# Shaping a nanobody against a Jiangella anti-anti-sigma factor

The target is an anti-anti-sigma regulatory factor from Jiangella.

Target sequence: MSNDVAVQARDFGGCTILTVPGDLDAALADEIRWAASAAESRHVVVDLGRAGSVEPLAATVLVGLHQRIHARGGGVCVVTRDLGVRAQLERSAAGPAPRCYTEIGDALEASMSERQAGLARLA

Starting nanobody, numbered sequentially along the chain: QWQLVESGGGLVQAGGSLRLSCTASGFISDDVIMGWYRQTAGNEREWVAFITGDGRTHYADSVKGRFTISRDNAKNTVYLQMNSLKPEDTAVYYCAAYDHLSPESSWGQGTPVTVSS

Modelled complex:
Amino acid sequence: MSNDVAVQARDFGGCTILTVPGDLDAALADEIRWAASAAESRHVVVDLGRAGSVEPLAATVLVGLHQRIHARGGGVCVVTRDLGVRAQLERSAAGPAPRCYTEIGDALEASMSERQAGLARLA
Amino acid sequence: QWQLVESGGGLVQAGGSLRLSCTASGFISDDVIMGWYRQTAGNEREWVAFITGDGRTHYADSVKGRFTISRDNAKNTVYLQMNSLKPEDTAVYYCAAYDHLSPESSWGQGTPVTVSS
């Protein structure tokens, strides 16, 4: 019997969706970083829809992930309805911050449209 | 747990129309996102359109204004109405679903669409 891995990764539209099962702590933030790195994706959606809080260290990890991917022409979009979570992420940024959306559809459209625009520029 | 079955593909002349259907067997939650992708040989799958559980629709720029996605929850079915078809729309079309409340994630078998000039 294995421990359930808390972060689930799925591909949808060429973007990697990382679904977080609850409040974002440092352990789950490390799982997000690992999953995003394993996928080698430049377009990541982190779904924090089940999170009511984010630890400050976890927010720093997520912002750092965004900034590393942003340097490669991509980024992280975050799904949350919680104003406190959004504020924590913004406070943690000393540079580009992840964009927050209240609905996963809006985050996915933004992420997939950015990916498609990037592919057209490289063509 | 559910499976996806696509239908409605075929051969059509440029300017024509086709309607694709994707039926899920089993339960689909209100939160499920269902969508269509397409793929040509040697290329990555390209997103086409998706519809969220609350009915909001999203389209890739290449199909906006020509394609319409819709869903009928009573039939567990999503539709892609494809109008003003162009030869570059030729591809295998796949239905996909994302439901963050369920571990099951699957693609349909694909339904080929050929648009002749």
């Amino acid at each position: 019997m294995s421990n359930d891995v808390a972060v689930q990764a799925r591909d949808f539209g060429g973007c990697t969706i990382l679904t977080v099962p609850g409040d974002l702590d440092a352990a789950l933030a490390d799982e997000i970083r690992w999953a995003a790195s394993a996928a080698e994706s430049r377009h990541v959606v982190v779904d924090l829809g089940r999170a009511g809080s984010v630890e400050p260290l976890a927010a720093t990890v997520l912002v750092g992930l965004h900034q590393r991917i942003h340097a490669r022409g991509g980024g992280v979009c975050v799904v949350t309805r919680d104003l406190g979570v959004r504020a924590q992420l913004e406070r943690s940024a000393a540079g580009p911050a992840p964009r927050c959306y209240t609905e996963i559809g809006d985050a996915l459209e933004a992420s997939m449209s950015e990916r498609q625009a990037g592919l057209a520029r490289l063509a | 747990q559910w499976q996806l079955v696509e239908s409605g593909g075929g051969l059509v002349q440029a300017g024509g129309s086709l309607r694709l259907s994707c039926t899920a067997s089993g339960f689909i939650s209100d939160d499920v996102i269902m969508g269509w992708y397409r793929q040509t040989a040697g290329n990555e799958r390209e997103w086409v359109a998706f519809i969220t559980g609350d009915g909001r629709t999203h389209y890739a720029d290449s199909v906006k204004g020509r394609f319409t996605i819709s869903r009928d929850n009573a039939k567990n079915t999503v539709y892609l109405q494809m109008n003003s078809l162009k030869p570059e729309d030729t591809a295998v079309y796949y239905c996909a679903a994302y439901d963050h409340l369920s571990p099951e994630s699957s693609w349909g078998q694909g339904t080929p669409v050929t648009v002749s000039s």

Every structure and binding effect described here is a computed prediction rather than a measurement.

## CDR2 and CDR3

The first candidate makes three changes to the starting nanobody, F50M in CDR2 with Y98Q and S102Q in CDR3, and is expected to weaken binding. The binder's Phe50 originally lies against target Phe12, Gly105, Leu108, Glu109 and Met112. Its Tyr98 rests on target Arg10, Phe12 and Ile17 and hydrogen-bonds to Thr19, while its Ser102 only grazes Arg10.

The candidate cannot be placed reliably on the target, so its contacts are unknown, but removing two well-packed rings is a plausible cause. The starting nanobody remains the working design.

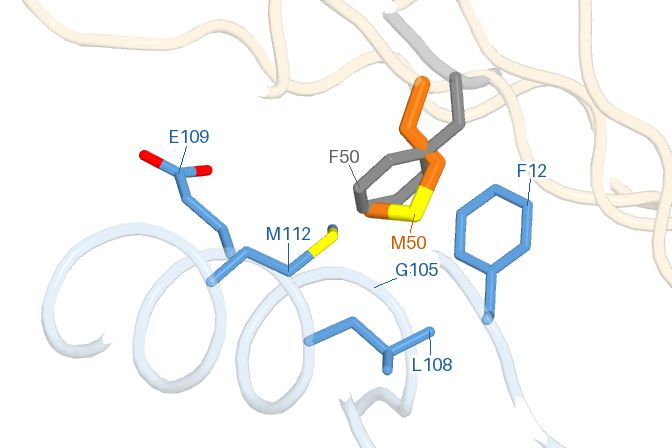
F50M beside target Phe12, Leu108 and Met112, with the old side chain gray, the new one orange and target residues blue. Dashes in these pictures mark polar contacts in a single prediction; some don't hold up in repeat predictions, and the text doesn't count them.

H58Y, in CDR2, leaves the binder's predicted hold on the target tighter. His58 sits against Gly105 and Glu109 on a target helix and hydrogen-bonds to Glu109. Tyr58 keeps that packing, extends it to target Asp106 and moves the hydrogen bond there. The longer ring and its hydroxyl seem to suit this acidic surface, where glycine leaves room to approach. H58Y enters the working design.

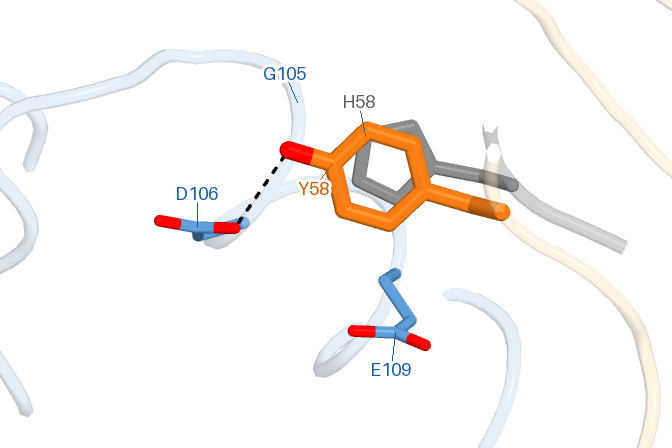
H58Y with target Gly105, Asp106 and Glu109.

Once D31F, R56K and P103V are introduced, the nanobody becomes a tighter binder in the model. In CDR3, Pro103 only brushes target Arg10, whereas Val103 nestles against the strand residues Gln8, Arg10 and Thr19 and makes a backbone hydrogen bond to Arg10, replacing one from binder Ser102. In CDR2, Lys56 trades arginine's salt bridge to target Glu103 for one to Asp106. Position 31, in CDR1, has no lasting contact either way.

Elsewhere, binder Tyr37 gains contact with target Met112, binder Ala96 meets target Phe12 as binder Phe50 leaves it, and binder Tyr98 regains its bond to target Thr19. No single change can take the credit, and all three carry forward.

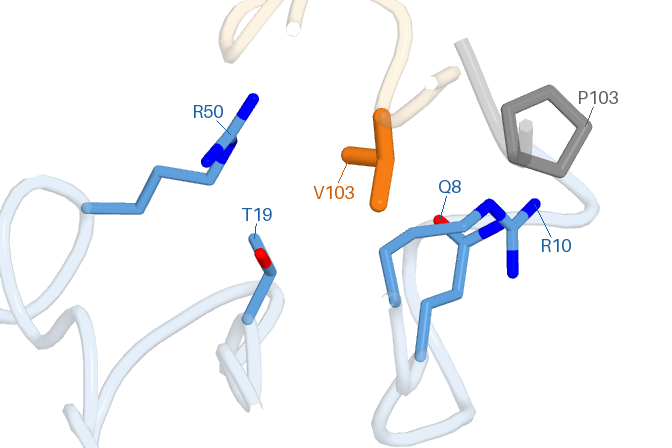
P103V near target Gln8, Arg10 and Thr19, with the old binder laid onto the new pose.

## CDR3 and CDR1

When L101R is introduced into CDR3 of the working design, predicted binding is essentially unchanged. Leucine and arginine both hydrogen-bond to target Arg50 through their backbone, which may explain why the swap matters little. Binder Trp47 loses contact with target Glu109 at no evident cost. Leu101 stays.

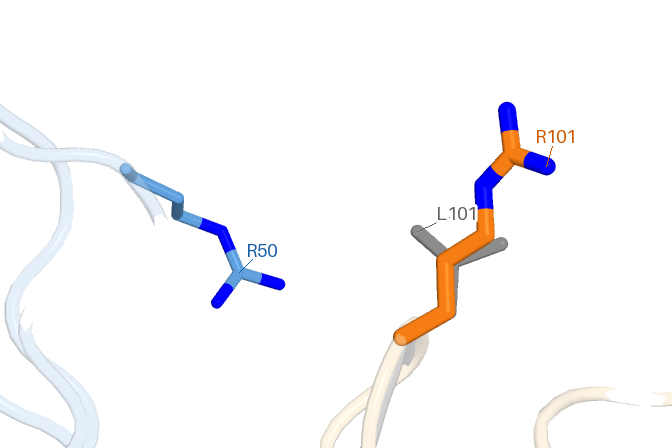
L101R beside target Arg50.

Grafting I28L and V32T onto the working design improves its computed grip. Neither CDR1 position touches the target consistently, before or after, so the contacts do not explain the gain. An effect on loop shape is possible. Both changes are kept.

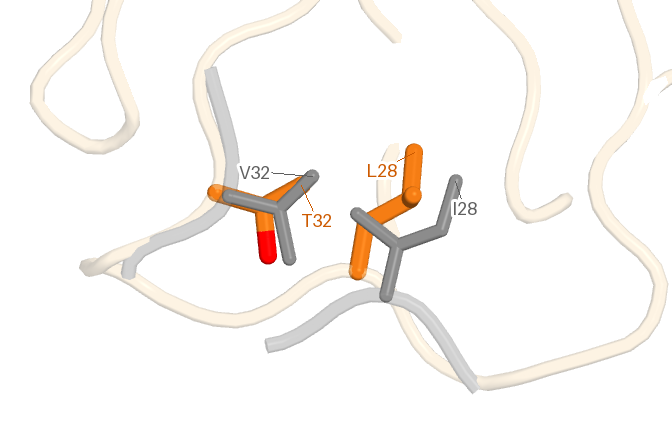
I28L and V32T, with no target residue close enough to draw.

A97D pushes predicted binding sharply downward. Ala97, at the base of CDR3, lightly touches target Phe12, while Asp97 finds no stable partner. Binder Phe50 regains Phe12, but binder Ala96 loses it, and framework Tyr37 and Arg45 let go of target Met112 and Arg115, respectively. A charge beside this hydrophobic patch probably unsettles the surrounding packing. The change is dropped.

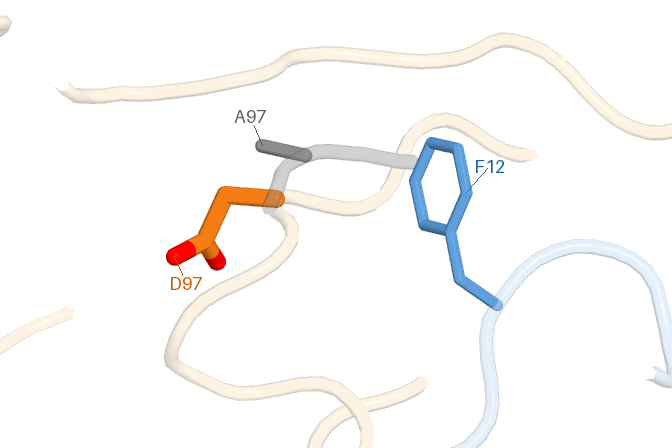
A97D beside target Phe12.

Together, T52Q, Y98I and H100I are expected to weaken binding greatly. In CDR2, Gln52 turns a faint contact with target Gly105 into packing and a hydrogen bond. Ile98, however, lacks tyrosine's contacts with target Ile17 and Thr19, and the backbone bond of binder position 100 moves from target Arg50 to Arg10.

The binder shifts, and its Leu101 and Val103 lose their backbone bonds too. Disturbing CDR3 apparently costs more than the new contact repays, and none of the three is kept.

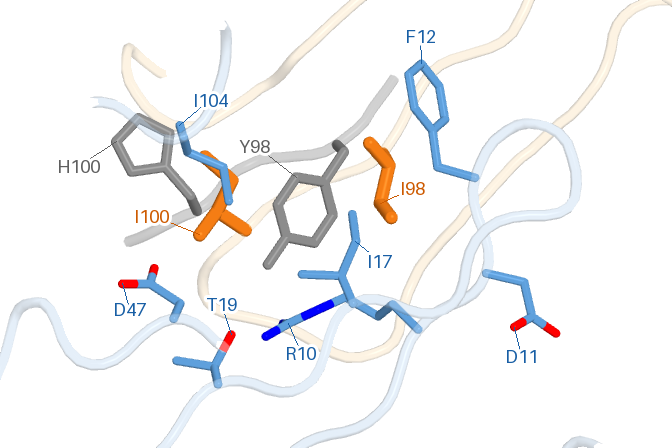
Y98I and H100I among target Arg10, Phe12, Ile17, Thr19 and Ile104.

The CDR3 changes L101I, E104A and S105G leave the modelled hold looser. Ile101 keeps the backbone bond to target Arg50. Binder Glu104 and Ser105 only skim target Arg10, the serine also Asp11, and their replacements lose even that. Such small losses explain little, though glycine's flexibility or isoleucine's branching could alter the loop. The working design stands.

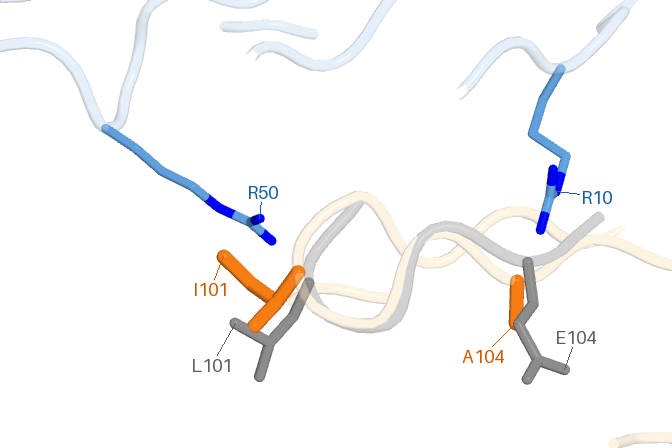
L101I and E104A with target Arg10 and Arg50.

## The acidic helix and the strands

With Y58E, the nanobody is predicted to become a far weaker binder. Tyr58 hydrogen-bonds to both the side chain and the backbone of target Asp106. Glu58 gives up those bonds and the packing on Gly105 and Asp106, and brings a negative charge close to target Asp106 and Glu109. Repulsion likely compounds the lost contacts, and Tyr58 stays.

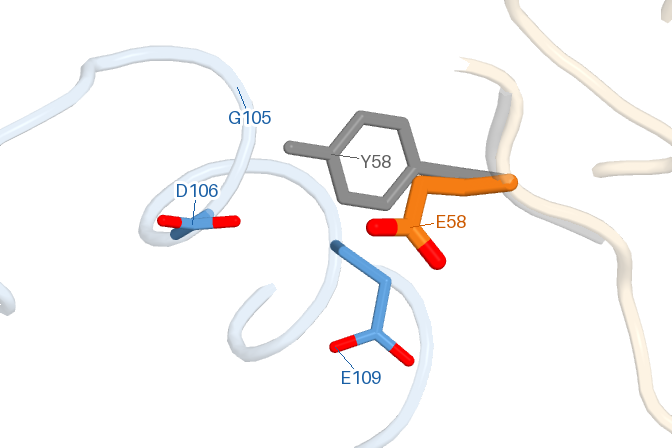
Y58E facing target Gly105, Asp106 and Glu109.

When V103L is introduced, computed binding stays about the same. Leu103 retains the packing on target Gln8 and Thr19 and the backbone bond to Arg10. It no longer lies against Arg10, and binder Tyr98 loses its bond to Thr19. The site seems to accept either aliphatic side chain, and the working design keeps valine.

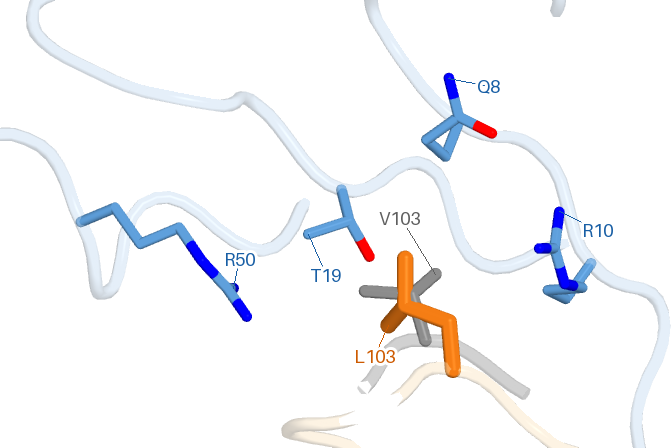
V103L with target Gln8, Arg10 and Thr19.

Grafting L101I and S105R onto the working design greatly loosens its predicted grip. Ile101 again preserves the bond to target Arg50. Arg105 replaces serine's glancing contacts with a hydrogen bond to the backbone of target Asp11, but framework Trp107 comes away from target Gly13. The bulky arginine may displace its neighbour, although L101I could also contribute. Both are discarded.

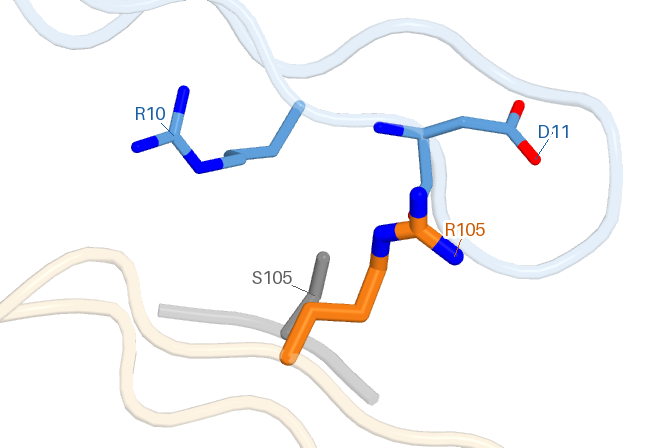
S105R near target Arg10 and Asp11.

The combination of F50S, Y58I and A97M pushes expected binding downward. Of Phe50's broad contact with the target helix, Ser50 retains only a touch on Met112. Ile58 meets target Glu109 alone, with no bonds to Asp106, and Met97 grazes target Phe12 much as alanine does.

Binder Lys56 gains a salt bridge to target Glu109, and binder Ser105 and Trp107 bond to target Asp11, while the framework loses packing on target Phe12 and Gln116. The new polar contacts apparently cannot replace two aromatic rings. The candidate is set aside.

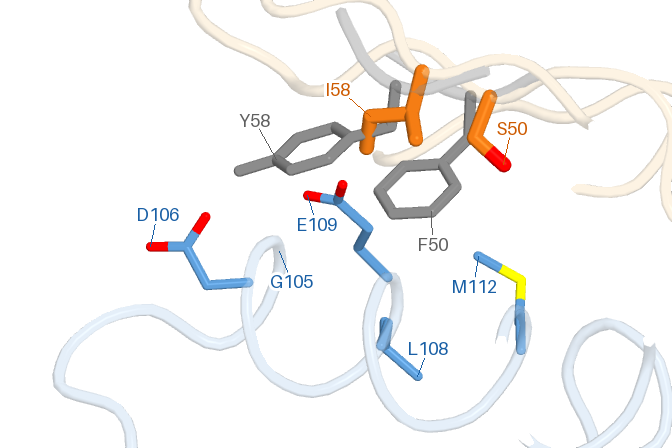
Y58I and F50S against target Gly105, Asp106, Leu108, Glu109 and Met112.

Y58N, L101S and V103G are expected to weaken binding severely. No trustworthy arrangement of the complex emerges, so only the old contacts offer clues. Asparagine is probably too short to copy tyrosine's hold on target Asp106, and glycine has no side chain to lay on target Gln8, Arg10 and Thr19. Serine could in principle keep the backbone bond to target Arg50. None carries forward.

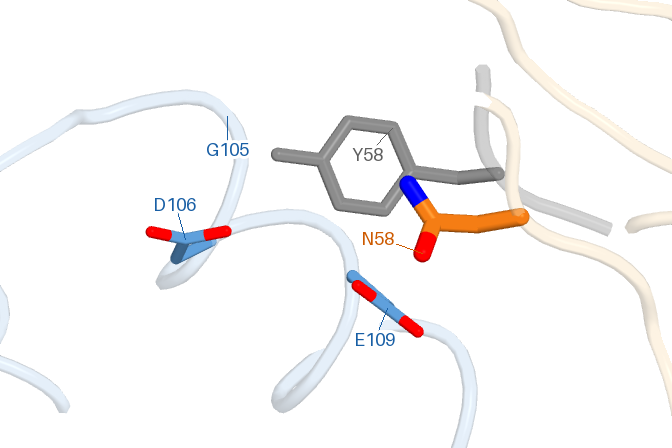
Y58N with target Gly105, Asp106 and Glu109.

A96R leaves the computed hold much looser. Ala96, at the start of CDR3, sits directly against target Phe12. Arg96 still touches that ring and adds a hydrogen bond to the backbone of target Asp11, but framework Glu44 and Trp107 lose target Leu119 and Gly13, respectively. A long, charged side chain here may wedge the surfaces apart. Ala96 stays.

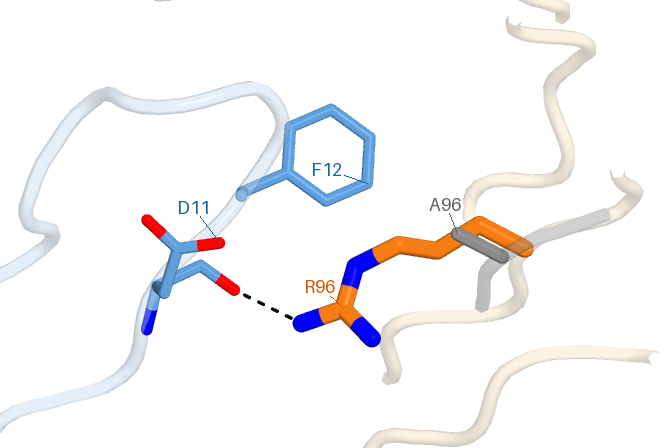
A96R beside target Asp11 and Phe12.

## Around target Asp106

Once Y58K and E104R are introduced, the nanobody is modelled as neither a tighter nor a weaker binder. Lys58 forms salt bridges with target Asp106 and Glu109, while binder Lys56 loses its own bridge to Asp106. Arg104, like the glutamate before it, hardly reaches target Arg10. Charge pairing may roughly offset the loss of tyrosine's bonds and wider packing. The working design is unchanged.

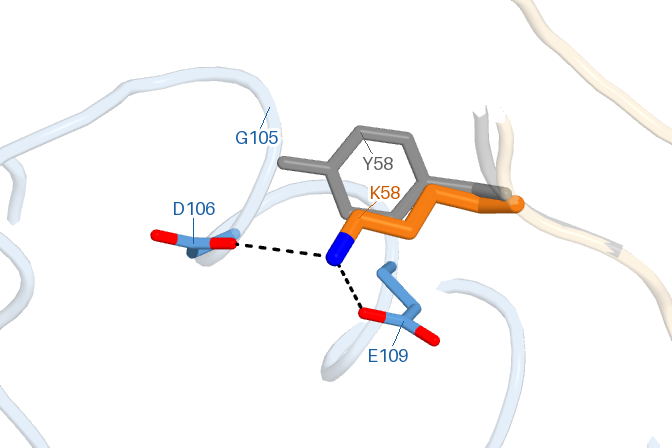
Y58K facing target Gly105, Asp106 and Glu109.

When K56Y and S105Q are introduced, predicted binding is greatly weakened. The binder docks differently: Tyr56 lies against target Arg10 and hydrogen-bonds to it, in place of lysine's salt bridge to Asp106, and Gln105 has no lasting contact. The new pose suggests that the pair disfavors the original fit, but the two effects cannot be separated. Neither is kept.

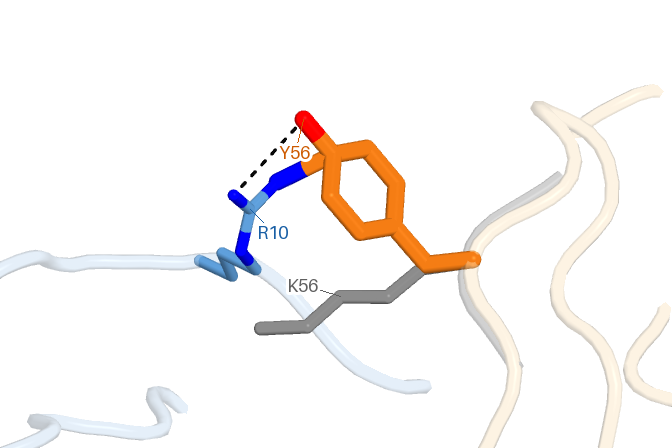
K56Y near target Arg10, with the old binder laid onto the new pose.

Grafting K56L and H100R onto the working design leaves its expected grip about the same. Leu56 gives up the salt bridge to target Asp106. Arg100 keeps histidine's backbone bond to target Arg50 and its packing on Ile104, and adds a salt bridge to Asp47. Binder Ser105 also bonds to the backbone of target Asp11. Gains and losses may cancel, and the pair is not adopted.

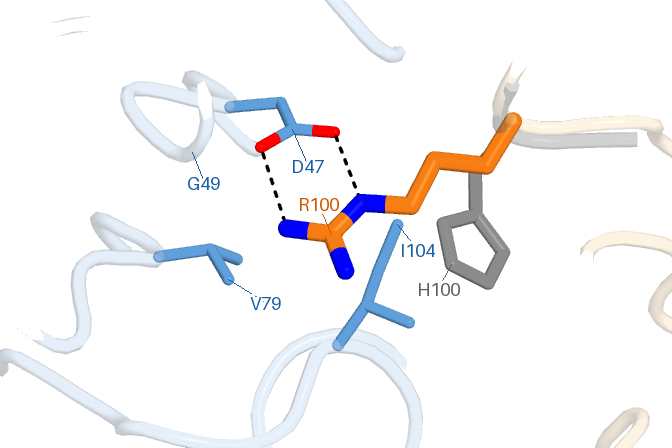
H100R among target Asp47, Gly49, Val79 and Ile104.

Y58W with S105G pushes modelled binding steeply downward. Trp58 covers target Gly105, Asp106 and Glu109 as tyrosine does, but makes neither hydrogen bond to Asp106. Gly105 keeps just a faint touch on target Arg10. This suggests that tyrosine's hydroxyl matters, although S105G, also present in an earlier weaker candidate, may share the blame. Both are dropped.

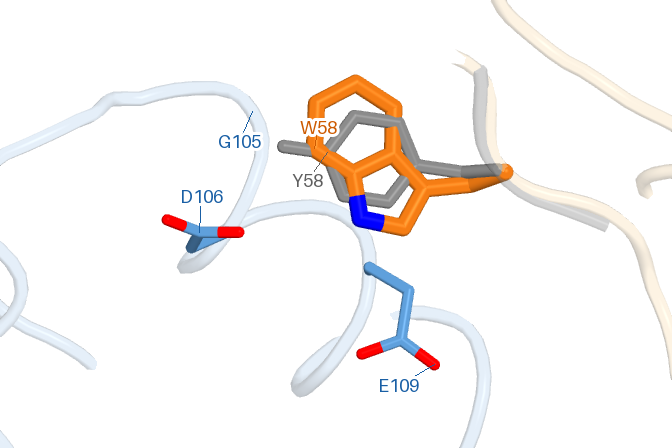
Y58W with target Gly105, Asp106 and Glu109.

## The whole interface

The best design carries I28L, D31F, V32T, R56K, H58Y and P103V. It is predicted to bind far better than the starting nanobody, with a confidently modelled interface.

Final sequence: QWQLVESGGGLVQAGGSLRLSCTASGFLSDFTIMGWYRQTAGNEREWVAFITGDGKTYYADSVKGRFTISRDNAKNTVYLQMNSLKPEDTAVYYCAAYDHLSVESSWGQGTPVTVSS

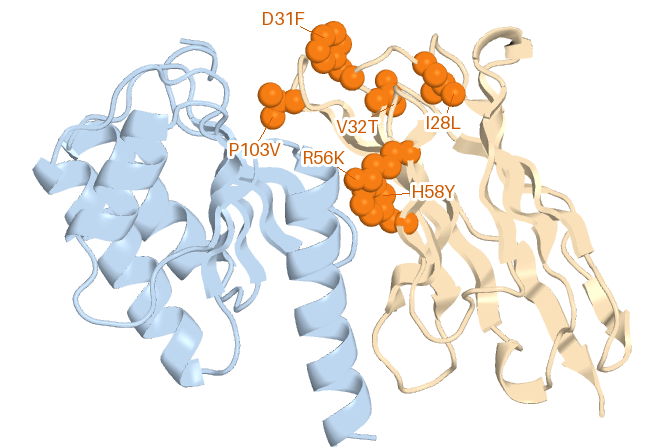
The final complex, with the target pale blue, the binder pale orange and side chains that differ from the start as orange spheres.

Along the target helix from Gly105 to Met112, the predictions favor a broad hydrophobic ring at binder position 50 and tyrosine at 58, which both packs and hydrogen-bonds. Positive charge, as in Lys56, suits the acidic residues there. Framework Glu44, Arg45 and Trp47 extend the contact toward target Arg115, Gln116 and Leu119.

On the strands, they favor surrounding target Phe12 with binder Ile33, Tyr37, a small Ala96 and an aromatic Tyr98. Binder position 103 suits valine or leucine, while 100 and 101 hold target Arg50 through their backbone and appear to tolerate arginine.

The predictions argue against negative charge at binder position 58 or 97 and a bulky, charged residue at 96. Less certainly, since those changes come in groups, they also disfavor removing the rings at 50 and 98 or replacing Ser105. An added hydrogen bond seems to offer little when established packing is lost with it.